What a Nanobody Needs to Bind a CENP-V/GFA Domain

An arginine on a β-strand of the target, a CENP-V/GFA domain-containing protein, lies against aromatic side chains from the starting nanobody's CDR3 loop. Nearby strands and loops meet CDR1, CDR2 and the framework. All structures here are computed, so every change in binding is a prediction rather than a measurement.

Target sequence: MSTTEKSYICSCHCGAVKAECLLPDAITVQECNCSMCQKLGFQHIIVPTSRFRLIQGADAITTYTFNTGVAKHTFCSRCGVKPFYTPRSNPDGFSVNLRCLETRPPRVTLEPFDGQNWEQHADSLRHLSE

Starting nanobody: QVQLVESGGGVVQPGRSLRLSCAASGSTSDINAMGWYRQAPGKQRELVASINVYLGLENYADSVKGRFTISRDNSKNTMYLQMNSLKPEDTAVYYCYAIVYSYRDGRFEPGKRYWGQGTQVTVSS

A model of the two together, with the target as the first chain:
Amino acid sequence: MSTTEKSYICSCHCGAVKAECLLPDAITVQECNCSMCQKLGFQHIIVPTSRFRLIQGADAITTYTFNTGVAKHTFCSRCGVKPFYTPRSNPDGFSVNLRCLETRPPRVTLEPFDGQNWEQHADSLRHLSE
Amino acid sequence: QVQLVESGGGVVQPGRSLRLSCAASGSTSDINAMGWYRQAPGKQRELVASINVYLGLENYADSVKGRFTISRDNSKNTMYLQMNSLKPEDTAVYYCYAIVYSYRDGRFEPGKRYWGQGTQVTVSS
């Protein structure tokens, strides 16, 4: 079970913020069409807190919130890249940006997620942070 | 390993307040996150509030936002849930939890989740 997961490093551009996550060989990546995700090109890998740890950069993180404030958008304060954040759909976990992984799992499936109609679809993601 | 002991539950009238405590002991320096879940009769367990230890980020369920506040006292390894303006819908068993980093031979492995035994909160007239 846990032996099928490998360690992957997620980082910002300048290297000040780095995190480690444990991912299986096959991952599903959510592509959200909401306004924030469109501006960033963010590709979501949802992971539970138990499979995520911050390696460095707690002091180099700026947090942005809007609307309900449930999502905690965590950017590197030095270079502005958002390597991960706490999403509204999974406040007990993290969304890791596929674009910020230094290496990728070998099998990636992209799934569209309609973030513009969030209330209609968000429950479909809850299991991913469990 | 971590042990969690909850206190502060009870029976209160609507509109009143309670403060839950969760005392952590053991390998508390390895705690990654702490928080509270609740489970009402006939309902699924739901997240109430959480705090990420290293990021300092607090999260709240929509149903409690603005009424409940999570906080942590590092000097006593104790987490609190201040519950204001309580409603009958808040009646549930409240469980403290912690997520603790797990390592084998220096390698990061999936963290372990620890639970308290739960404390009953009943809001009724």
């Amino acid at each position: 079970m846990s032996t099928t997961e490998k360690s992957y490093i997620c980082s910002c551009h300048c290297g000040a913020v780095k995190a480690e996550c444990l991912l299986p060989d096959a991952i599903t990546v959510q592509e959200c069409n909401c306004s924030m995700c469109q501006k960033l090109g963010f590709q979501h890998i949802i992971v539970p807190t138990s499979r995520f740890r911050l390696i460095q950069g707690a002091d180099a993180i700026t947090t942005y919130t809007f609307n309900t404030g449930v999502a905690k958008h965590t950017f590197c304060s030095r270079c502005g890249v958002k390597p991960f954040y706490t999403p509204r759909s999974n406040p007990d976990g993290f969304s890791v940006n596929l674009r910020c992984l230094e290496t990728r799992p070998p099998r990636v499936t992209l799934e569209p997620f309609d973030g513009q109609n969030w209330e209609q679809h968000a429950d479909s993601l809850r299991h991913l942070s469990e | 390993q971590v042990q969690l002991v909850e206190s502060g539950g009870g029976v209160v009238q609507p509109g009143r307040s309670l403060r839950l405590s969760c005392a952590a002991s053991g390998s508390t320096s390895d705690i990654n996150a702490m928080g509270w879940y609740r489970q009402a009769p006939g309902k699924q367990r739901e997240l109430v509030a959480s705090i990420n230890v290293y990021l300092g980020l607090e999260n709240y369920a929509d149903s409690v936002k603005g009424r409940f506040t999570i906080s942590r006292d590092n000097s006593k390894n104790t987490m609190y849930l201040q519950m204001n303006s309580l409603k009958p819908e808040d009646t549930a068993v409240y469980y403290c939890y912690a997520i603790v980093y797990s390592y084998r031979d220096g390698r990061f492995e999936p963290g372990k989740r620890y639970w308290g035994q739960g404390t009953q909160v009943t809001v009724s007239s």

Numbering runs sequentially along each chain, without an antibody scheme. Mutations are always in the nanobody, and target residues are labelled as such. Each step is compared with the reference, the best design so far.

Step 1. Problem: What does Gly111Lys in CDR3 do? Solution: Computed binding falls sharply, and no reliable pose emerges. Gly111 makes a backbone-to-backbone hydrogen bond with target Ser50. Such a close approach may leave no room for a side chain, or need a backbone shape that suits glycine. The starting design remains the reference.

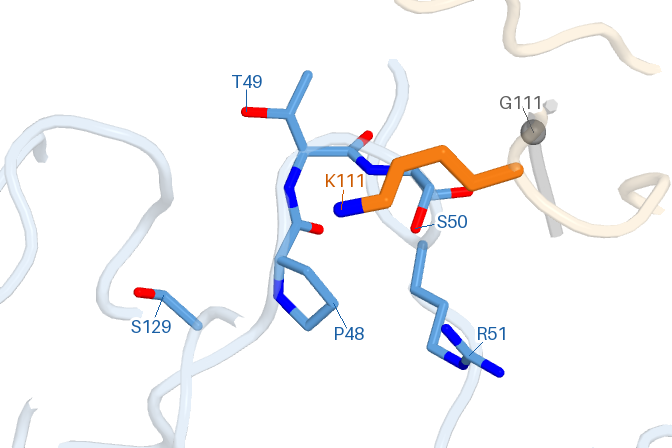
Gly111Lys laid onto the reference pose near target Thr49, Ser50 and Arg51, with the old side chain gray, the new one orange and target residues blue. Each close-up shows one of several predicted models, with close polar atoms joined by dashes; a bond that most other predictions lack is treated as absent in the text.

Step 2. Problem: How does Leu57Ile/Tyr101Trp/Phe108Trp/Gly111Ala fare? Solution: It is predicted to destabilize the complex greatly and is dropped. In the reference, CDR2's Leu57 rests on target Thr63 and Lys72, while CDR3's Tyr101 and Phe108 both meet target Arg53. The variant has no dependable pose. Larger rings or the loss of glycine could crowd CDR3, but no mutation is isolated.

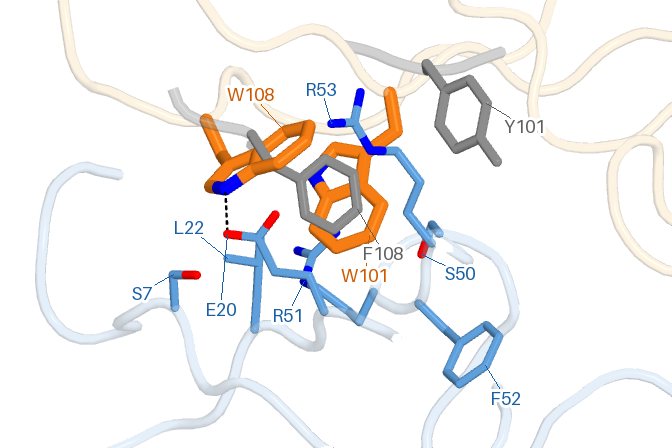
Tyr101Trp and Phe108Trp near target Glu20, Leu22 and Arg53.

Step 3. Problem: What follows from Asn32Gln in CDR1? Solution: Computed binding is essentially unchanged, and the reference stays. Both amides hydrogen-bond to the backbone of target Thr49 and Phe52, so the site appears to accept either length.

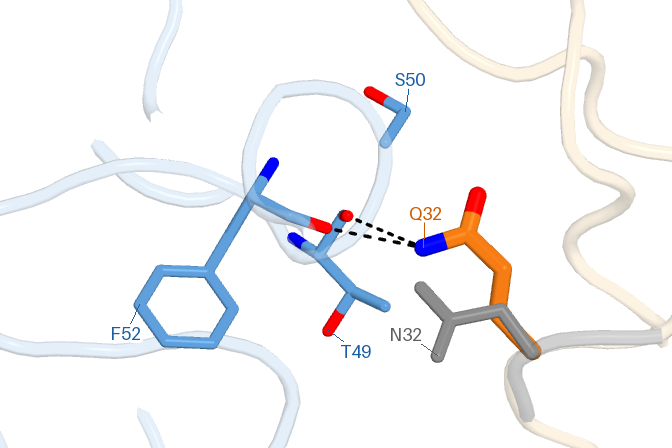
Asn32Gln beside target Thr49, Ser50 and Phe52.

Step 4. Problem: What about Asn32Gln/Ala33Thr/Leu57Trp/Ile99Asn? Solution: Computed binding drops steeply, the pose becomes uncertain, and the set is discarded. Asn32Gln is harmless alone, so suspicion falls on the others. Ala33 only grazes target Thr49, tryptophan is much bulkier than Leu57, and asparagine puts a polar group where CDR3's Ile99 lies against target Thr49 and Ser50.

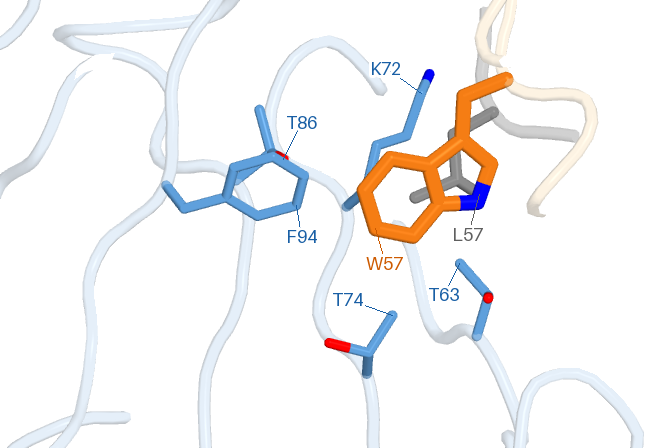
Leu57Trp among target Thr63, Lys72 and Thr74.

Step 5. Problem: How does the CDR2 pair Leu55Ser/Asn59Met behave? Solution: A large destabilization is predicted, with no trustworthy pose, so the reference holds. Leu55 covers target Leu54 and Phe94, a hydrophobic patch that serine would fill poorly. Asn59 hydrogen-bonds to the backbone of target Pro91, which methionine's side chain cannot do in the same way. Either loss could matter.

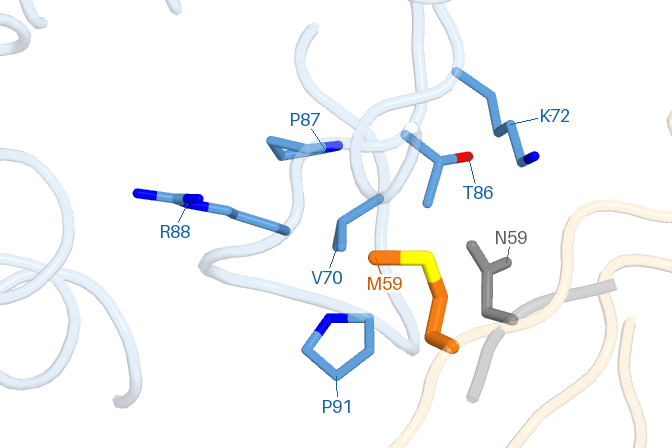
Asn59Met near target Lys72, Thr86 and Pro91.

Step 6. Problem: What is the effect of Asn32Gln/Tyr54Ile? Solution: Computed binding goes up, and this design becomes the reference. Gln32 keeps its hydrogen bonds. In CDR2, Tyr54 hardly reaches target Ala58, whereas Ile54 settles against target Leu54, taking over from the nanobody's Leu55. Since Asn32Gln alone is neutral, this aliphatic pairing is the likelier source of the gain.

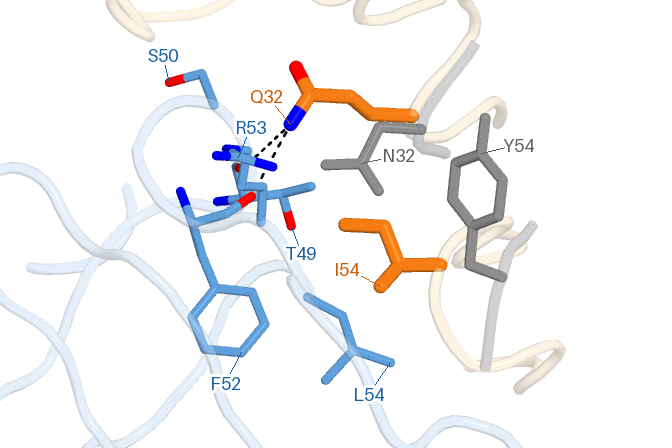
Asn32Gln and Tyr54Ile with target Thr49, Phe52 and Leu54.

Step 7. Problem: How does the complex respond to Tyr101Arg? Solution: It is predicted to be less stable, and the reference is retained. The tyrosine ring lies on target Arg53, while Arg101 finds no lasting partner. Gln32 also loses its hydrogen bond to target Thr49. Exchanging a ring for a like charge near an arginine plausibly explains the cost.

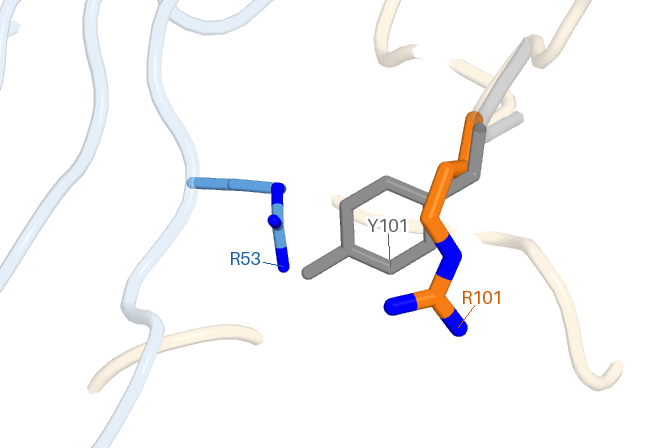
Tyr101Arg near target Arg53.

Step 8. Problem: What does Arg113Lys in CDR3 change? Solution: Computed binding rises, and Lys113 joins the reference. Neither side chain has a persistent contact with the target, so the contacts do not explain this gain.

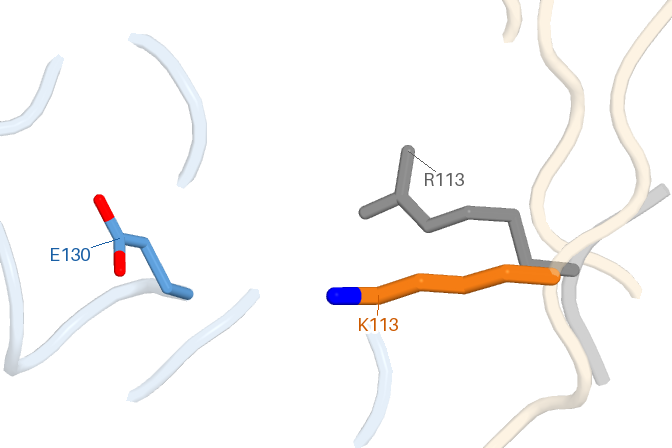
Arg113Lys with target Glu130.

Step 9. Problem: What happens with Phe108Val? Solution: The mutation is predicted to destabilize the complex severely and is not kept. Phe108 spreads across target Glu20, Leu22, Arg51, Phe52 and Arg53, and with valine no credible pose is found. A short, branched side chain probably cannot cover this broad surface.

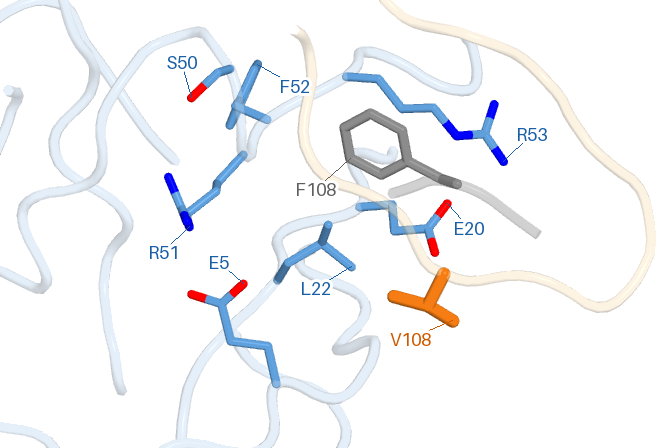
Phe108Val laid onto the reference pose near target Glu20, Leu22 and Arg53.

Step 10. Problem: Where does Asn52Phe/Glu109Val lead? Solution: The pair is predicted to stabilize the complex and is carried forward. CDR2's Asn52 only skims the surface, but the new ring presses on target Thr49, Phe52 and Phe94. Leu55 shifts from target Phe94 to target Leu54, Ala58 and Ile61. CDR3 position 109 remains marginal to target Leu22 and Ser50. Fuller hydrophobic packing is a likely cause, though the mutations are not separated.

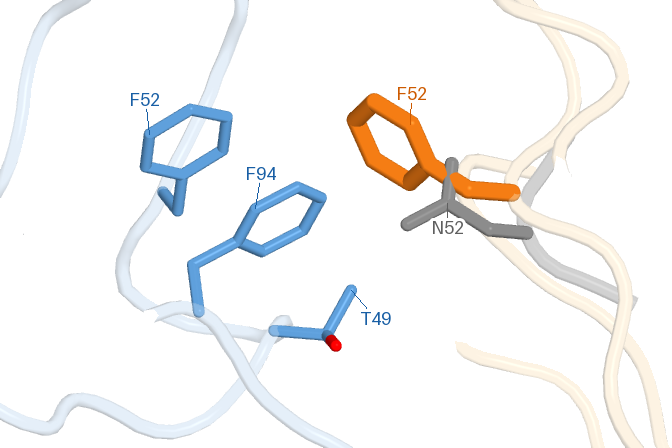
Asn52Phe with target Thr49, Phe52 and Phe94.

Step 11. Problem: How does Ser50Met/Tyr101Arg/Tyr103Phe/Asp105Asn perform? Solution: Computed binding goes up, and all four mutations enter the reference. CDR2's Ser50 scarcely meets target Pro91, while Met50 reaches target Asp92. In CDR3, Phe103 lies on target Arg53, which Tyr103 only brushes in the preceding reference. Arg101 and Asn105 have no steady partners. The nanobody's Phe52 trades target Phe52 for target Thr86 and Asp92, Leu55 trades target Ala58 for target Phe84, and Ile54 leaves target Leu54. Tyr101Arg is unfavorable alone, so the other changes presumably offset it, perhaps because Phe103 supplies the missing ring.

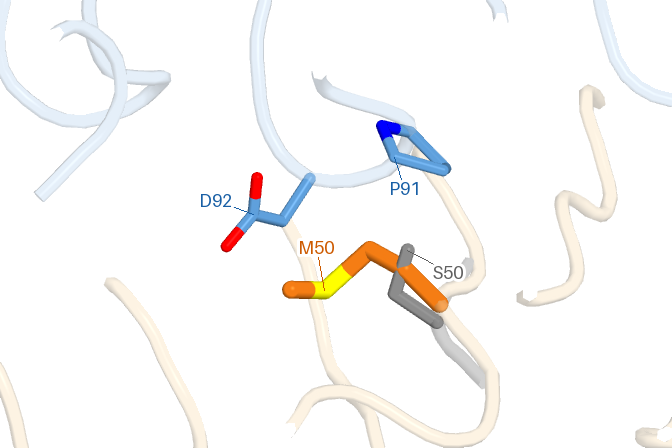
Ser50Met beside target Pro91 and Asp92.

Step 12. Problem: What comes of Leu57Ser/Phe103Arg/Phe108Tyr/Lys113Tyr? Solution: Computed binding goes far down, leaving the reference in place. Ser57 loses target Lys72, Arg103 loses target Arg53, and Tyr108 keeps only target Arg53 from the broad phenylalanine footprint. Framework Lys65 also comes near the like charge of target Lys72. Tyr113 gains packing on target Ser50, but the gains apparently cannot repay these losses.

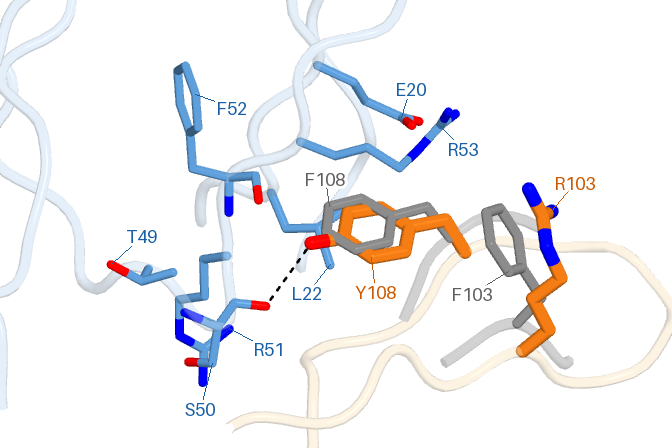
Phe108Tyr and Phe103Arg near target Glu20, Leu22 and Arg53.

Step 13. Problem: What does Asn59Ser/Phe108His do? Solution: The pair is predicted to destabilize the complex and is set aside. Ser59 still holds target Pro91 but lacks the hydrogen bonds that Asn59 now makes to target Lys72 and Thr86. His108 gains a hydrogen bond to target Glu20 while leaving target Arg51 and Phe52. Both replacements are smaller and may simply reach too little.

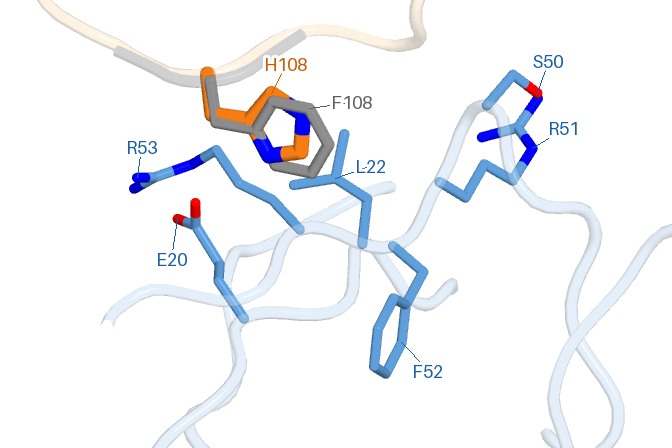
Phe108His among target Glu20, Leu22, Arg51 and Arg53.

Step 14. Problem: How does Leu57Lys/Val109Ile compare? Solution: Computed binding declines, and neither mutation is adopted. Lys57 gives up leucine's packing on target Lys72 and only grazes target Thr63. Asn59 loses its hydrogen bonds to target Lys72 and Thr86. Position 109 stays peripheral, so placing lysine near lysine is the more plausible culprit.

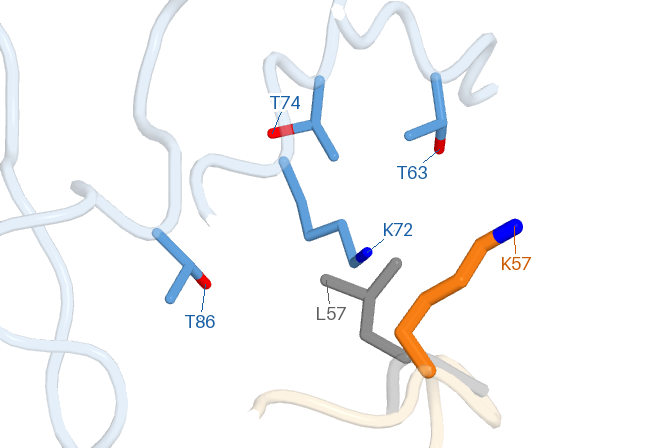
Leu57Lys near target Thr63 and Lys72.

Step 15. Problem: What results from Gln32Asp/Phe108Gln? Solution: A less stable complex is predicted, so the reference stands. Asp32 loses the hydrogen bonds to the backbone of target Thr49 and Phe52, possibly because a carboxylate cannot donate to carbonyls. Gln108 hydrogen-bonds to target Arg53 and still meets target Glu20, but leaves target Leu22, Arg51 and Phe52. Phe103 also slips off target Arg53.

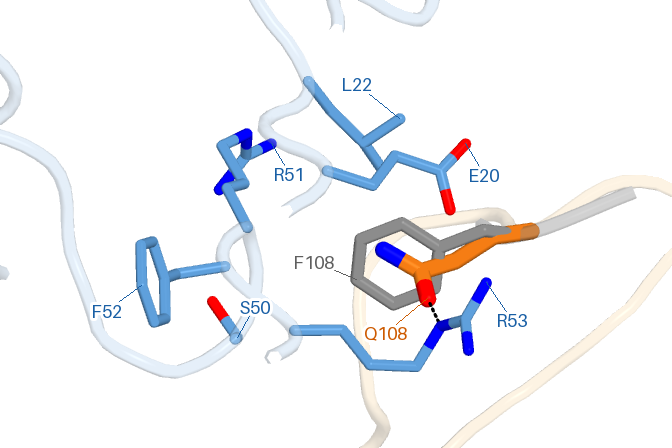
Phe108Gln near target Glu20, Leu22 and Arg53.

Step 16. Problem: What does Ile99Leu/Pro110Ile in CDR3 bring? Solution: Computed binding holds about level, and the reference is unchanged. Leu99 covers target Thr49 and Ser50 as isoleucine does. Ile110 keeps target Arg51 but not target Leu22, and Gln32 loses its hydrogen bond to target Thr49. These nonpolar exchanges seem tolerated together.

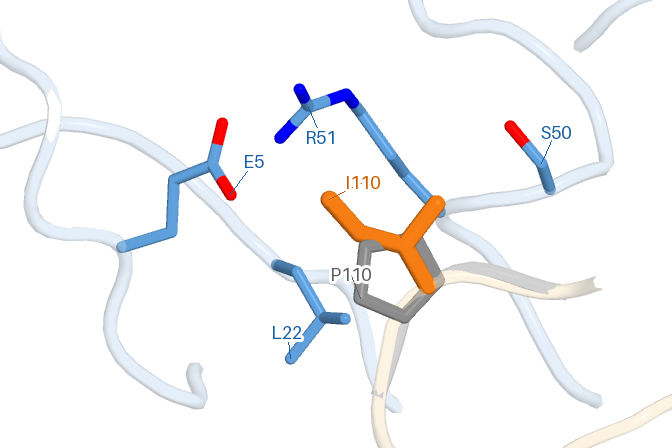
Pro110Ile beside target Leu22 and Arg51.

The best design is the one from step 11, with a confidently modelled interface and computed binding far above the start. It carries Asn32Gln/Ser50Met/Asn52Phe/Tyr54Ile/Tyr101Arg/Tyr103Phe/Asp105Asn/Glu109Val/Arg113Lys.

Final nanobody: QVQLVESGGGVVQPGRSLRLSCAASGSTSDIQAMGWYRQAPGKQRELVAMIFVILGLENYADSVKGRFTISRDNSKNTMYLQMNSLKPEDTAVYYCYAIVRSFRNGRFVPGKKYWGQGTQVTVSS

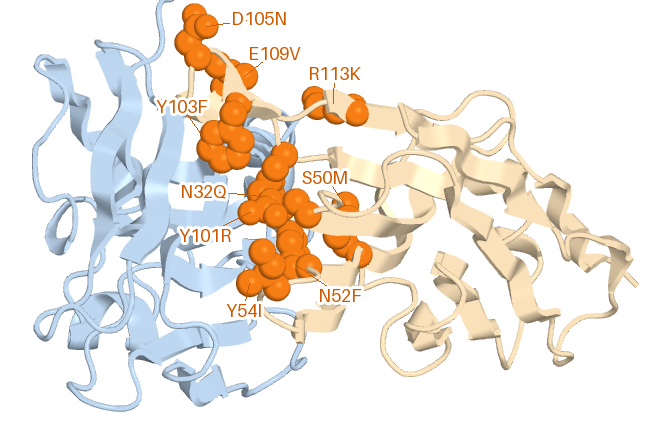
The final complex, with the target pale blue, the nanobody pale orange and side chains that differ from the start as orange spheres.

What does this target want? In CDR3, the predictions favor phenylalanine at 108, spanning target Glu20, Leu22 and Arg51 through Arg53. Every design that replaces it fares worse, although only valine is tested alone. They also favor another ring on target Arg53, glycine at 111 against target Ser50, and an aliphatic residue at 99.

In CDR2, they favor hydrophobic side chains: Met50 on target Asp92, Phe52 and Leu55 around target Phe94, and Leu57 on target Lys72. Amides suit positions 32 and 59, where they hydrogen-bond to the target backbone. The final model adds framework support, with Tyr37 hydrogen-bonding to target Asp92 and Asp62 forming a salt bridge to target Arg88, though neither position is varied.

The predictions argue against shrinking Phe108 or putting lysine at 111. With less certainty, because the evidence comes from combined mutations, they also disfavor serine at 55, lysine at 57 and an acid at 32. A positive charge in place of a ring near target Arg53 is best avoided unless other changes compensate.